# Substitutions in a minibinder against an Alcaligenaceae SCP2 domain

The target was an SCP2 domain-containing protein from Alcaligenaceae.

Target sequence: MEPQAMPARDMSGAQLAQRFCSRALSFSRPRLVNMDMLLRFGAHPVLVRIRDGRVASAETPAAPLPSCDVSLQASEQAWSRFWLAVPEAGWHDIFALSKRGELSIQGNLQPLMAHLQFVKDLLAIPREAQA

Starting binder: QDEEESNLELLDAFDEFYKEYARRFRKRNGGGPYTEEEIEALSLAAFNEFMRKRREEEEEEEEQ

All structures here were computed, and every effect on binding is a prediction drawn from them, not a measurement.

## 1. Mutant E37N

Introducing E37N into the binder lowered its predicted affinity for the target. Glu37, in the binder's second helix, had rested against Arg31 in a target loop. Asparagine is shorter and uncharged, but the mutant could not be placed reliably on the target, so the cause remained uncertain. The starting design stayed as the incumbent, the best design so far.

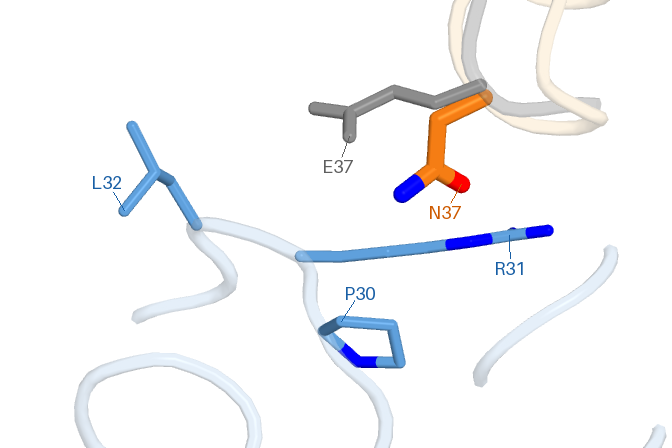
E37N overlaid on the earlier pose, with the old side chain gray, the new one orange, and target Pro30, Arg31 and Leu32 blue. Dashes in these pictures mark polar contacts in a single prediction; the text follows the consensus of the predictions, so the two can differ.

## 2. Mutant F14Q

Of the incumbent and the F14Q mutant, the better predicted binder was the incumbent. Phe14, in the binder's first helix, had lain against target Met113 and Leu116. With glutamine, no dependable binding arrangement emerged. A polar amide was probably a poor replacement for a hydrophobic ring beside these nonpolar side chains.

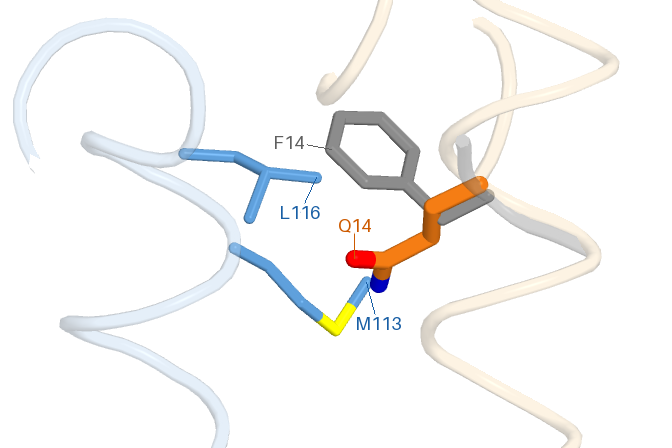
F14Q overlaid on the earlier pose, beside target Met113 and Leu116.

## 3. Mutant E40D

With E40D in the binder, predicted binding improved. Glu40, in the second helix, had formed a salt bridge with target Arg31 and touched target Gln117. Aspartate kept the bridge and gave up the Gln117 contact. Being one methylene shorter, it may have held the charge in place with less flexibility. This mutant became the incumbent.

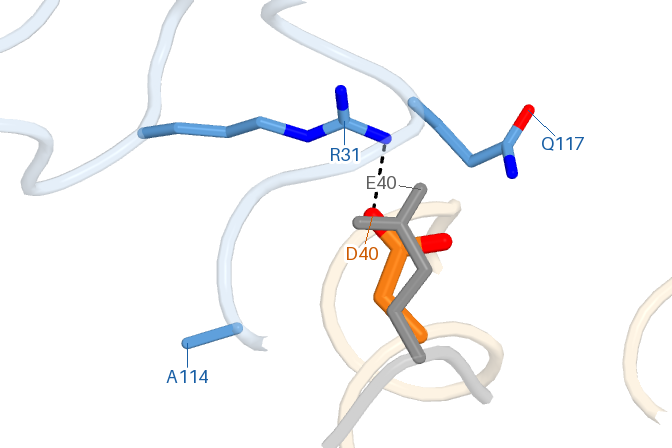
E40D with target Arg31, Ala114 and Gln117.

## 4. Mutant L8N

The substitution L8N was predicted to destabilize binding. Leu8, in the binder's first helix, had leaned against target Ser98, and the mutant's placement was too uncertain to assign new contacts. Asparagine favors a helix less than leucine does and offers less nonpolar surface, either of which could have mattered.

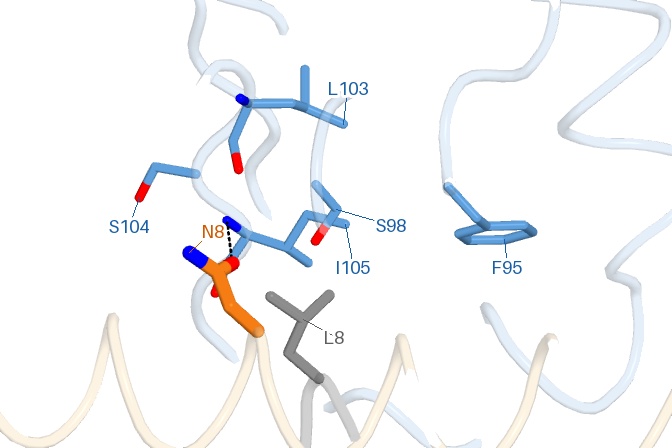
L8N near target Phe95, Ser98, Leu103, Ser104 and Ile105.

## 5. Mutant I39K+S43T

The I39K+S43T mutant far outperformed the incumbent in predicted binding. Neither of these second-helix positions had been in consistent contact with the target. Now Lys39 lay along target Gln117, and Thr43, with its extra methyl group, met target Met113.

The binder also settled into a different position. Its Asn7 gained a hydrogen bond to the backbone of target Ile105, and its Glu36 reached target Gln117, though close to the like charge of target Asp121. Binder Leu8, Leu10 and Leu11 lost contacts with target Ser98, Met113 and Leu112, respectively. Neither substitution could be credited alone, and both passed into the new incumbent.

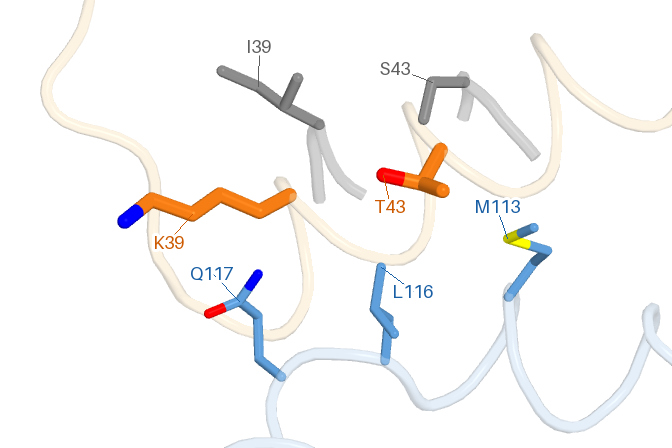
I39K+S43T with target Met113, Leu116 and Gln117, the old binder overlaid on the new pose.

## 6. Mutant N7D+K27E

For N7D+K27E, the computed verdict was a large loss. Binder Asn7 had hydrogen-bonded to the backbone of Ile105 in a target strand, whereas Asp7 only grazed Ile105 and Gln106. Binder Leu44 also lost target Gln110. Aspartate lacks the amide's hydrogen-bond donor, which offered a plausible explanation. Binder position 27 made no lasting contact with either side chain, but its charge reversal could have contributed.

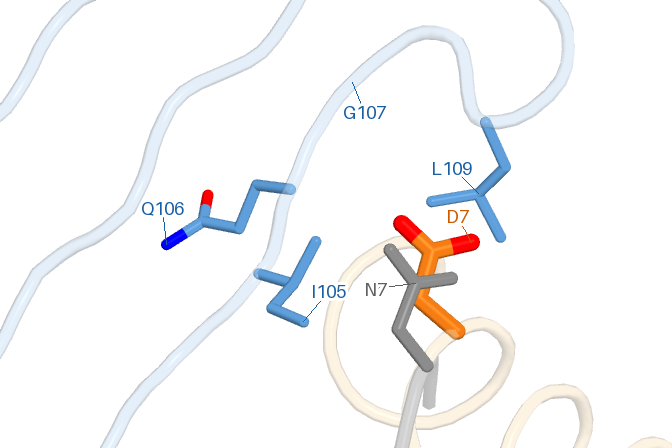
N7D with target Ile105, Gln106, Gly107 and Leu109.

## 7. Mutant L11F+N29H

Introducing L11F+N29H sharply lowered the binder's predicted affinity. Phe11, in the first helix, met the same hydrophobic target residues as Leu11 had: Phe95, Ile105 and Leu109. Binder position 29 stayed out of regular contact before and after. The contacts did not explain the loss.

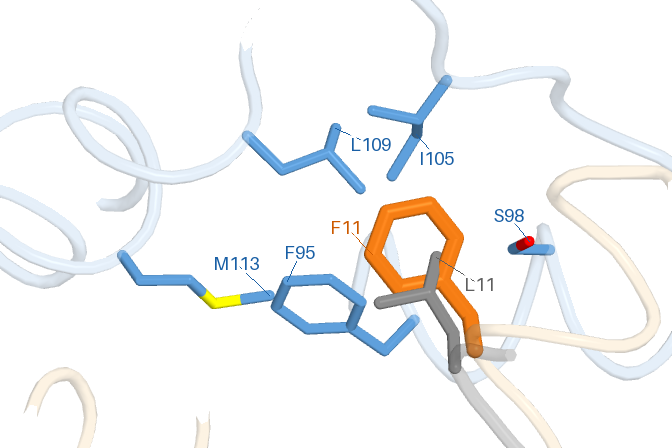
L11F in the double mutant, with target Phe95, Ser98, Ile105, Leu109 and Met113.

## 8. Mutant L11F

Between the incumbent and the L11F single mutant, the incumbent was again expected to bind better. Binder Phe11 retained target Phe95, Ile105 and Leu109, and binder Leu8 regained target Ser98. The rigid ring perhaps fitted this patch less comfortably than leucine. The loss was smaller than with L11F+N29H, suggesting that N29H had added a cost of its own.

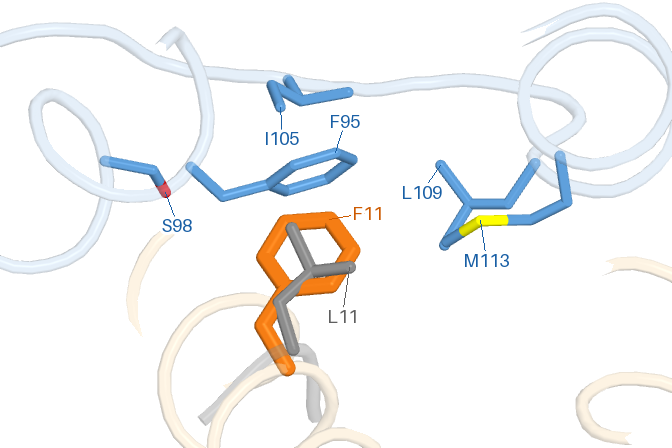
L11F alone, with target Phe95, Ser98, Ile105, Leu109 and Met113.

## 9. Mutant L10I+D15E

Modeled binding improved with L10I+D15E. In the binder's first helix, Leu10 had only brushed target Leu109, while Ile10 sat against it. The longer Glu15 preserved the salt bridge that Asp15 had made with target Lys99.

Near the binder's N-terminus, Glu3 gained contact with target Gln106 and a hydrogen bond to the backbone of target Gly107, and Glu4 settled against target Ser104. Binder Leu11 lost target Ile105. The pair may have seated the helix better along the target strand, though their separate shares were unknown. Both were carried forward in the new incumbent.

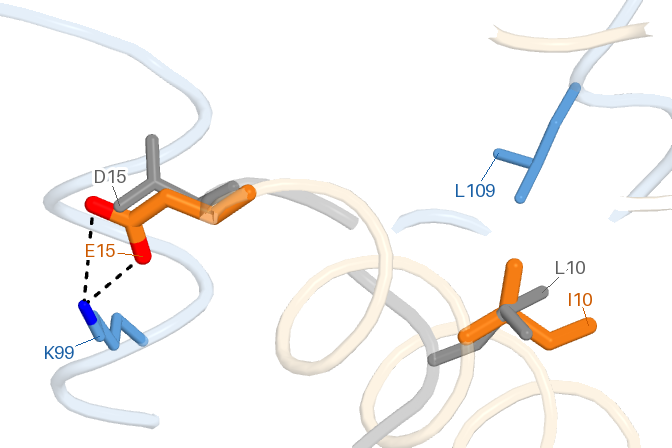
L10I+D15E with target Lys99 and Leu109.

## 10. Mutant L8N+L11F

The combination L8N+L11F was computed to be destabilizing for binding. Binder Leu8 had only skimmed target Ser98 and Lys99, whereas Asn8 hydrogen-bonded to Ser98 and to the backbone of target Leu103 and Ile105. Binder Phe11 kept target Phe95, left Leu109, and reached Ile94, Ser98, Ile105 and Met113.

However, binder Glu3 lost target Gln106 and Gly107, and binder Glu4 no longer lay against target Ser104. New hydrogen bonds need not help, since polar groups must shed water to form them.

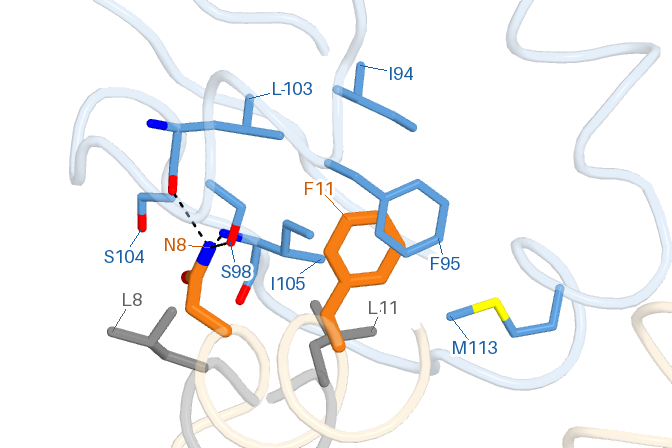
L8N+L11F with target Ile94, Phe95, Ser98, Leu103, Ser104, Ile105 and Met113.

## 11. Mutant L8N+N48F

The L8N+N48F mutant underperformed the incumbent in predicted binding. Binder Asn8 again bonded to target Ser98 and the backbone of Leu103 and Ile105. In the second helix, Phe48 touched target Gln110 but could not reproduce Asn48's hydrogen bond to it. Binder Asp12 gained a salt bridge with target Lys99, while binder Glu3 and Glu4 suffered the same losses as in the preceding mutant. Either substitution could have been responsible.

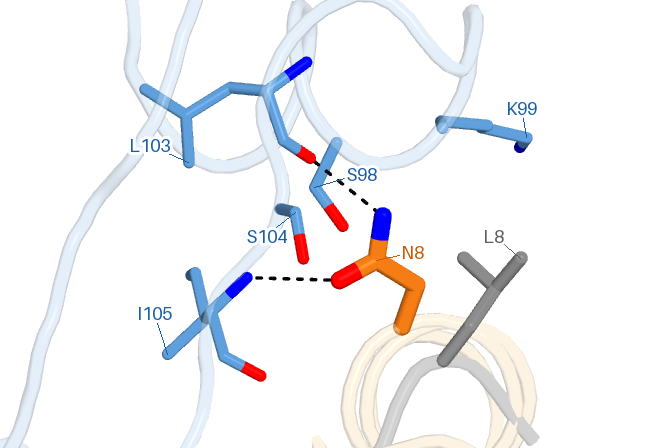
L8N with target Ser98, Lys99, Leu103, Ser104 and Ile105.

## 12. Mutant E4S+N7F

The prediction for E4S+N7F was a large loss. Binder Glu4 had hydrogen-bonded to target Ser104, and the shorter Ser4 bonded to target Gln106 instead. Binder Phe7 lay against target Gln106, Gly107 and Leu109, but its ring could not replace Asn7's hydrogen bonds to the backbone of Ile105 and Gly107. Binder Glu3 and Ile10 also lost contacts. As with N7D+K27E, the result suggested a need for the amide, although neither mutant isolated it.

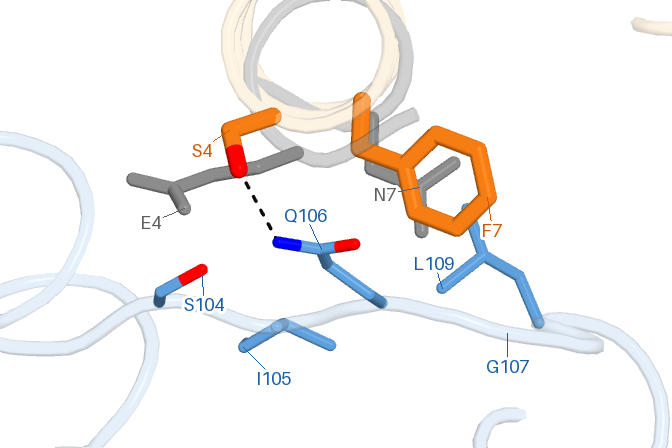
E4S+N7F with target Ser104, Ile105, Gln106, Gly107 and Leu109.

## 13. Mutant D40Y

Introducing D40Y into the binder greatly lowered its expected affinity. In the incumbent, Asp40 bridged to target Arg31, nestled against the target's Ala114 to Gln117 stretch, and hydrogen-bonded to the backbone of Leu116 and Gln117. Tyr40 instead bonded to target Arg29 and Asp121, and touched Arg31, Gln117 and Phe118. In the other helix, binder Glu3 and Asn7 lost their bonds to target Gly107. A bulky neutral ring apparently could not replace a compact carboxylate that served both a positive charge and backbone NH groups.

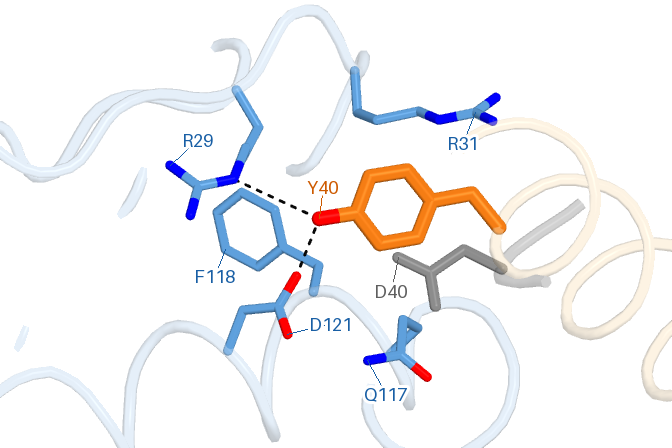
D40Y with target Arg29, Arg31, Gln117, Phe118 and Asp121, the old binder overlaid on the new pose.

## 14. Mutant T43N+L44I

Of the incumbent and the T43N+L44I mutant, the incumbent was by far the better predicted binder. Binder Thr43 had rested on target Met113, whereas Asn43 hydrogen-bonded to the backbone of Met113, Ala114 and Leu116. Binder Leu44 had covered target Gln110 and Ala114, but the beta-branched Ile44 made only glancing contact with Ala114 and His115. The binder moved, and its Glu3 and Asn7 lost their bonds to target Gly107. Close nonpolar fit seemed more valuable here than added polar contacts.

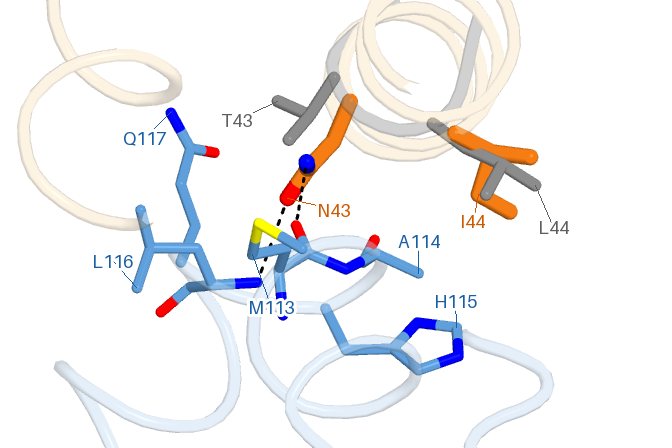
T43N+L44I with target Met113 through Gln117, the old binder overlaid on the new pose.

## 15. Mutant L8Q+D40T

With L8Q+D40T, predicted binding worsened greatly. Binder Gln8 hydrogen-bonded to target Ser98, which Leu8 had scarcely reached. Binder Thr40 touched target Leu116 and Gln117 and bonded to the latter, but lacked Asp40's salt bridge to Arg31 and its bond to the Leu116 backbone. Binder Glu3 and Glu4 also lost contacts. Removing the carboxylate was a likely cause, in keeping with D40Y, though L8Q may have shared the cost.

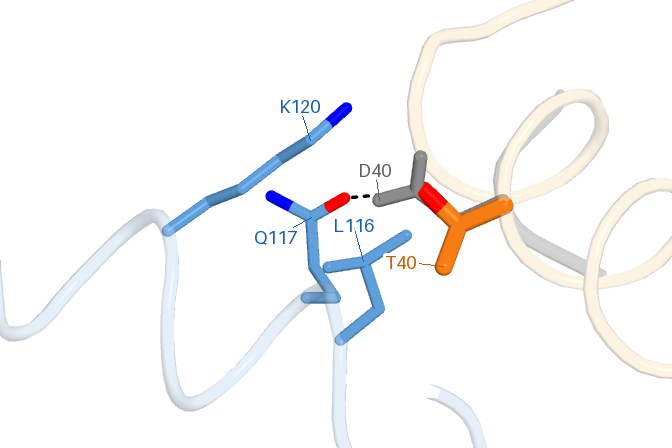
D40T with target Leu116, Gln117 and Lys120, the old binder overlaid on the new pose.

## 16. Mutant E4L+F14Y

The pair E4L+F14Y was predicted to be strongly destabilizing for binding. Binder Leu4 made no persistent contact, forfeiting Glu4's interactions with target Ser104 and Gln106. Binder Tyr14 stayed against target Met113, as Phe14 had, and added a hydrogen bond to its backbone. Meanwhile, binder Glu15 came near the like charge of target Asp93, and binder Glu3 and Asn7 lost their bonds to target Gly107. Both the lost polar anchor and the added hydroxyl were possible causes.

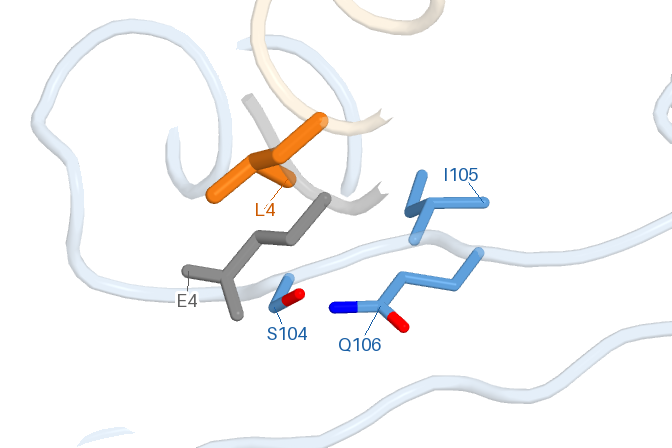
E4L with target Ser104, Ile105 and Gln106.

## 17. Mutant E37S

The E37S mutant roughly paralleled the incumbent in predicted binding. Binder Glu37 had formed a salt bridge with target Arg31, which Ser37 only just reached, and binder Glu3 lost contact with target Gln106. The bridge thus appeared dispensable, perhaps because binder Asp40 also paired with Arg31. The earlier loss with E37N may have reflected asparagine itself or the different background. The incumbent was retained.

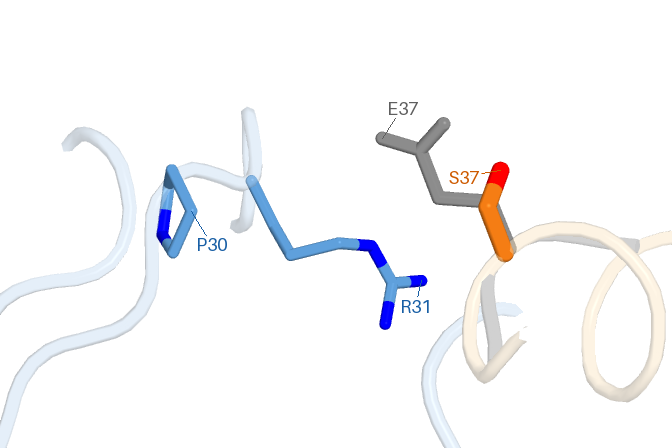
E37S with target Pro30 and Arg31.

## The final design and the target's preferences

The best design was the incumbent established by mutant 9. It carried L10I+D15E+I39K+E40D+S43T and was predicted to bind far better than the starting binder, with a confidently modeled interface.

Final binder: QDEEESNLEILDAFEEFYKEYARRFRKRNGGGPYTEEEKDALTLAAFNEFMRKRREEEEEEEEQ

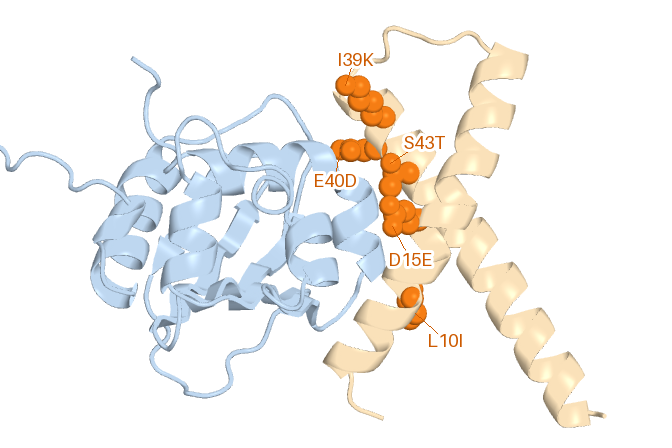
The final complex, with the target pale blue, the binder pale orange, and side chains that differ from the start as orange spheres.

In the binder's first helix, the predictions favored polar groups facing the target's Ser104 to Gly107 segment: Glu3, Glu4 and the amide of Asn7. Next came hydrophobic side chains, with binder Ile10 and Leu11 against target Leu109, Leu11 also against Phe95, and Phe14 against Met113. Binder Glu15 supplied an acidic partner for target Lys99.

In the second helix, they favored a short acid at position 40, able to engage both target Arg31 and the backbone of Leu116 and Gln117. Binder Lys39 and Thr43, favored as a pair, met target Gln117 and Met113. Binder Leu44 and Phe47 provided nonpolar cover for the target's Leu109 to Ala114 surface, and Asn48 a hydrogen bond to Gln110. Position 37 tolerated serine.

The predictions argued against a neutral residue at binder position 40, phenylalanine at 11, glutamine at 14 and asparagine at 8. Replacing Glu4, Asn7, Thr43, Leu44 or Asn48 also fared poorly, although only paired substitutions tested them. Added hydrogen bonds were best avoided when they came at the expense of the existing fit.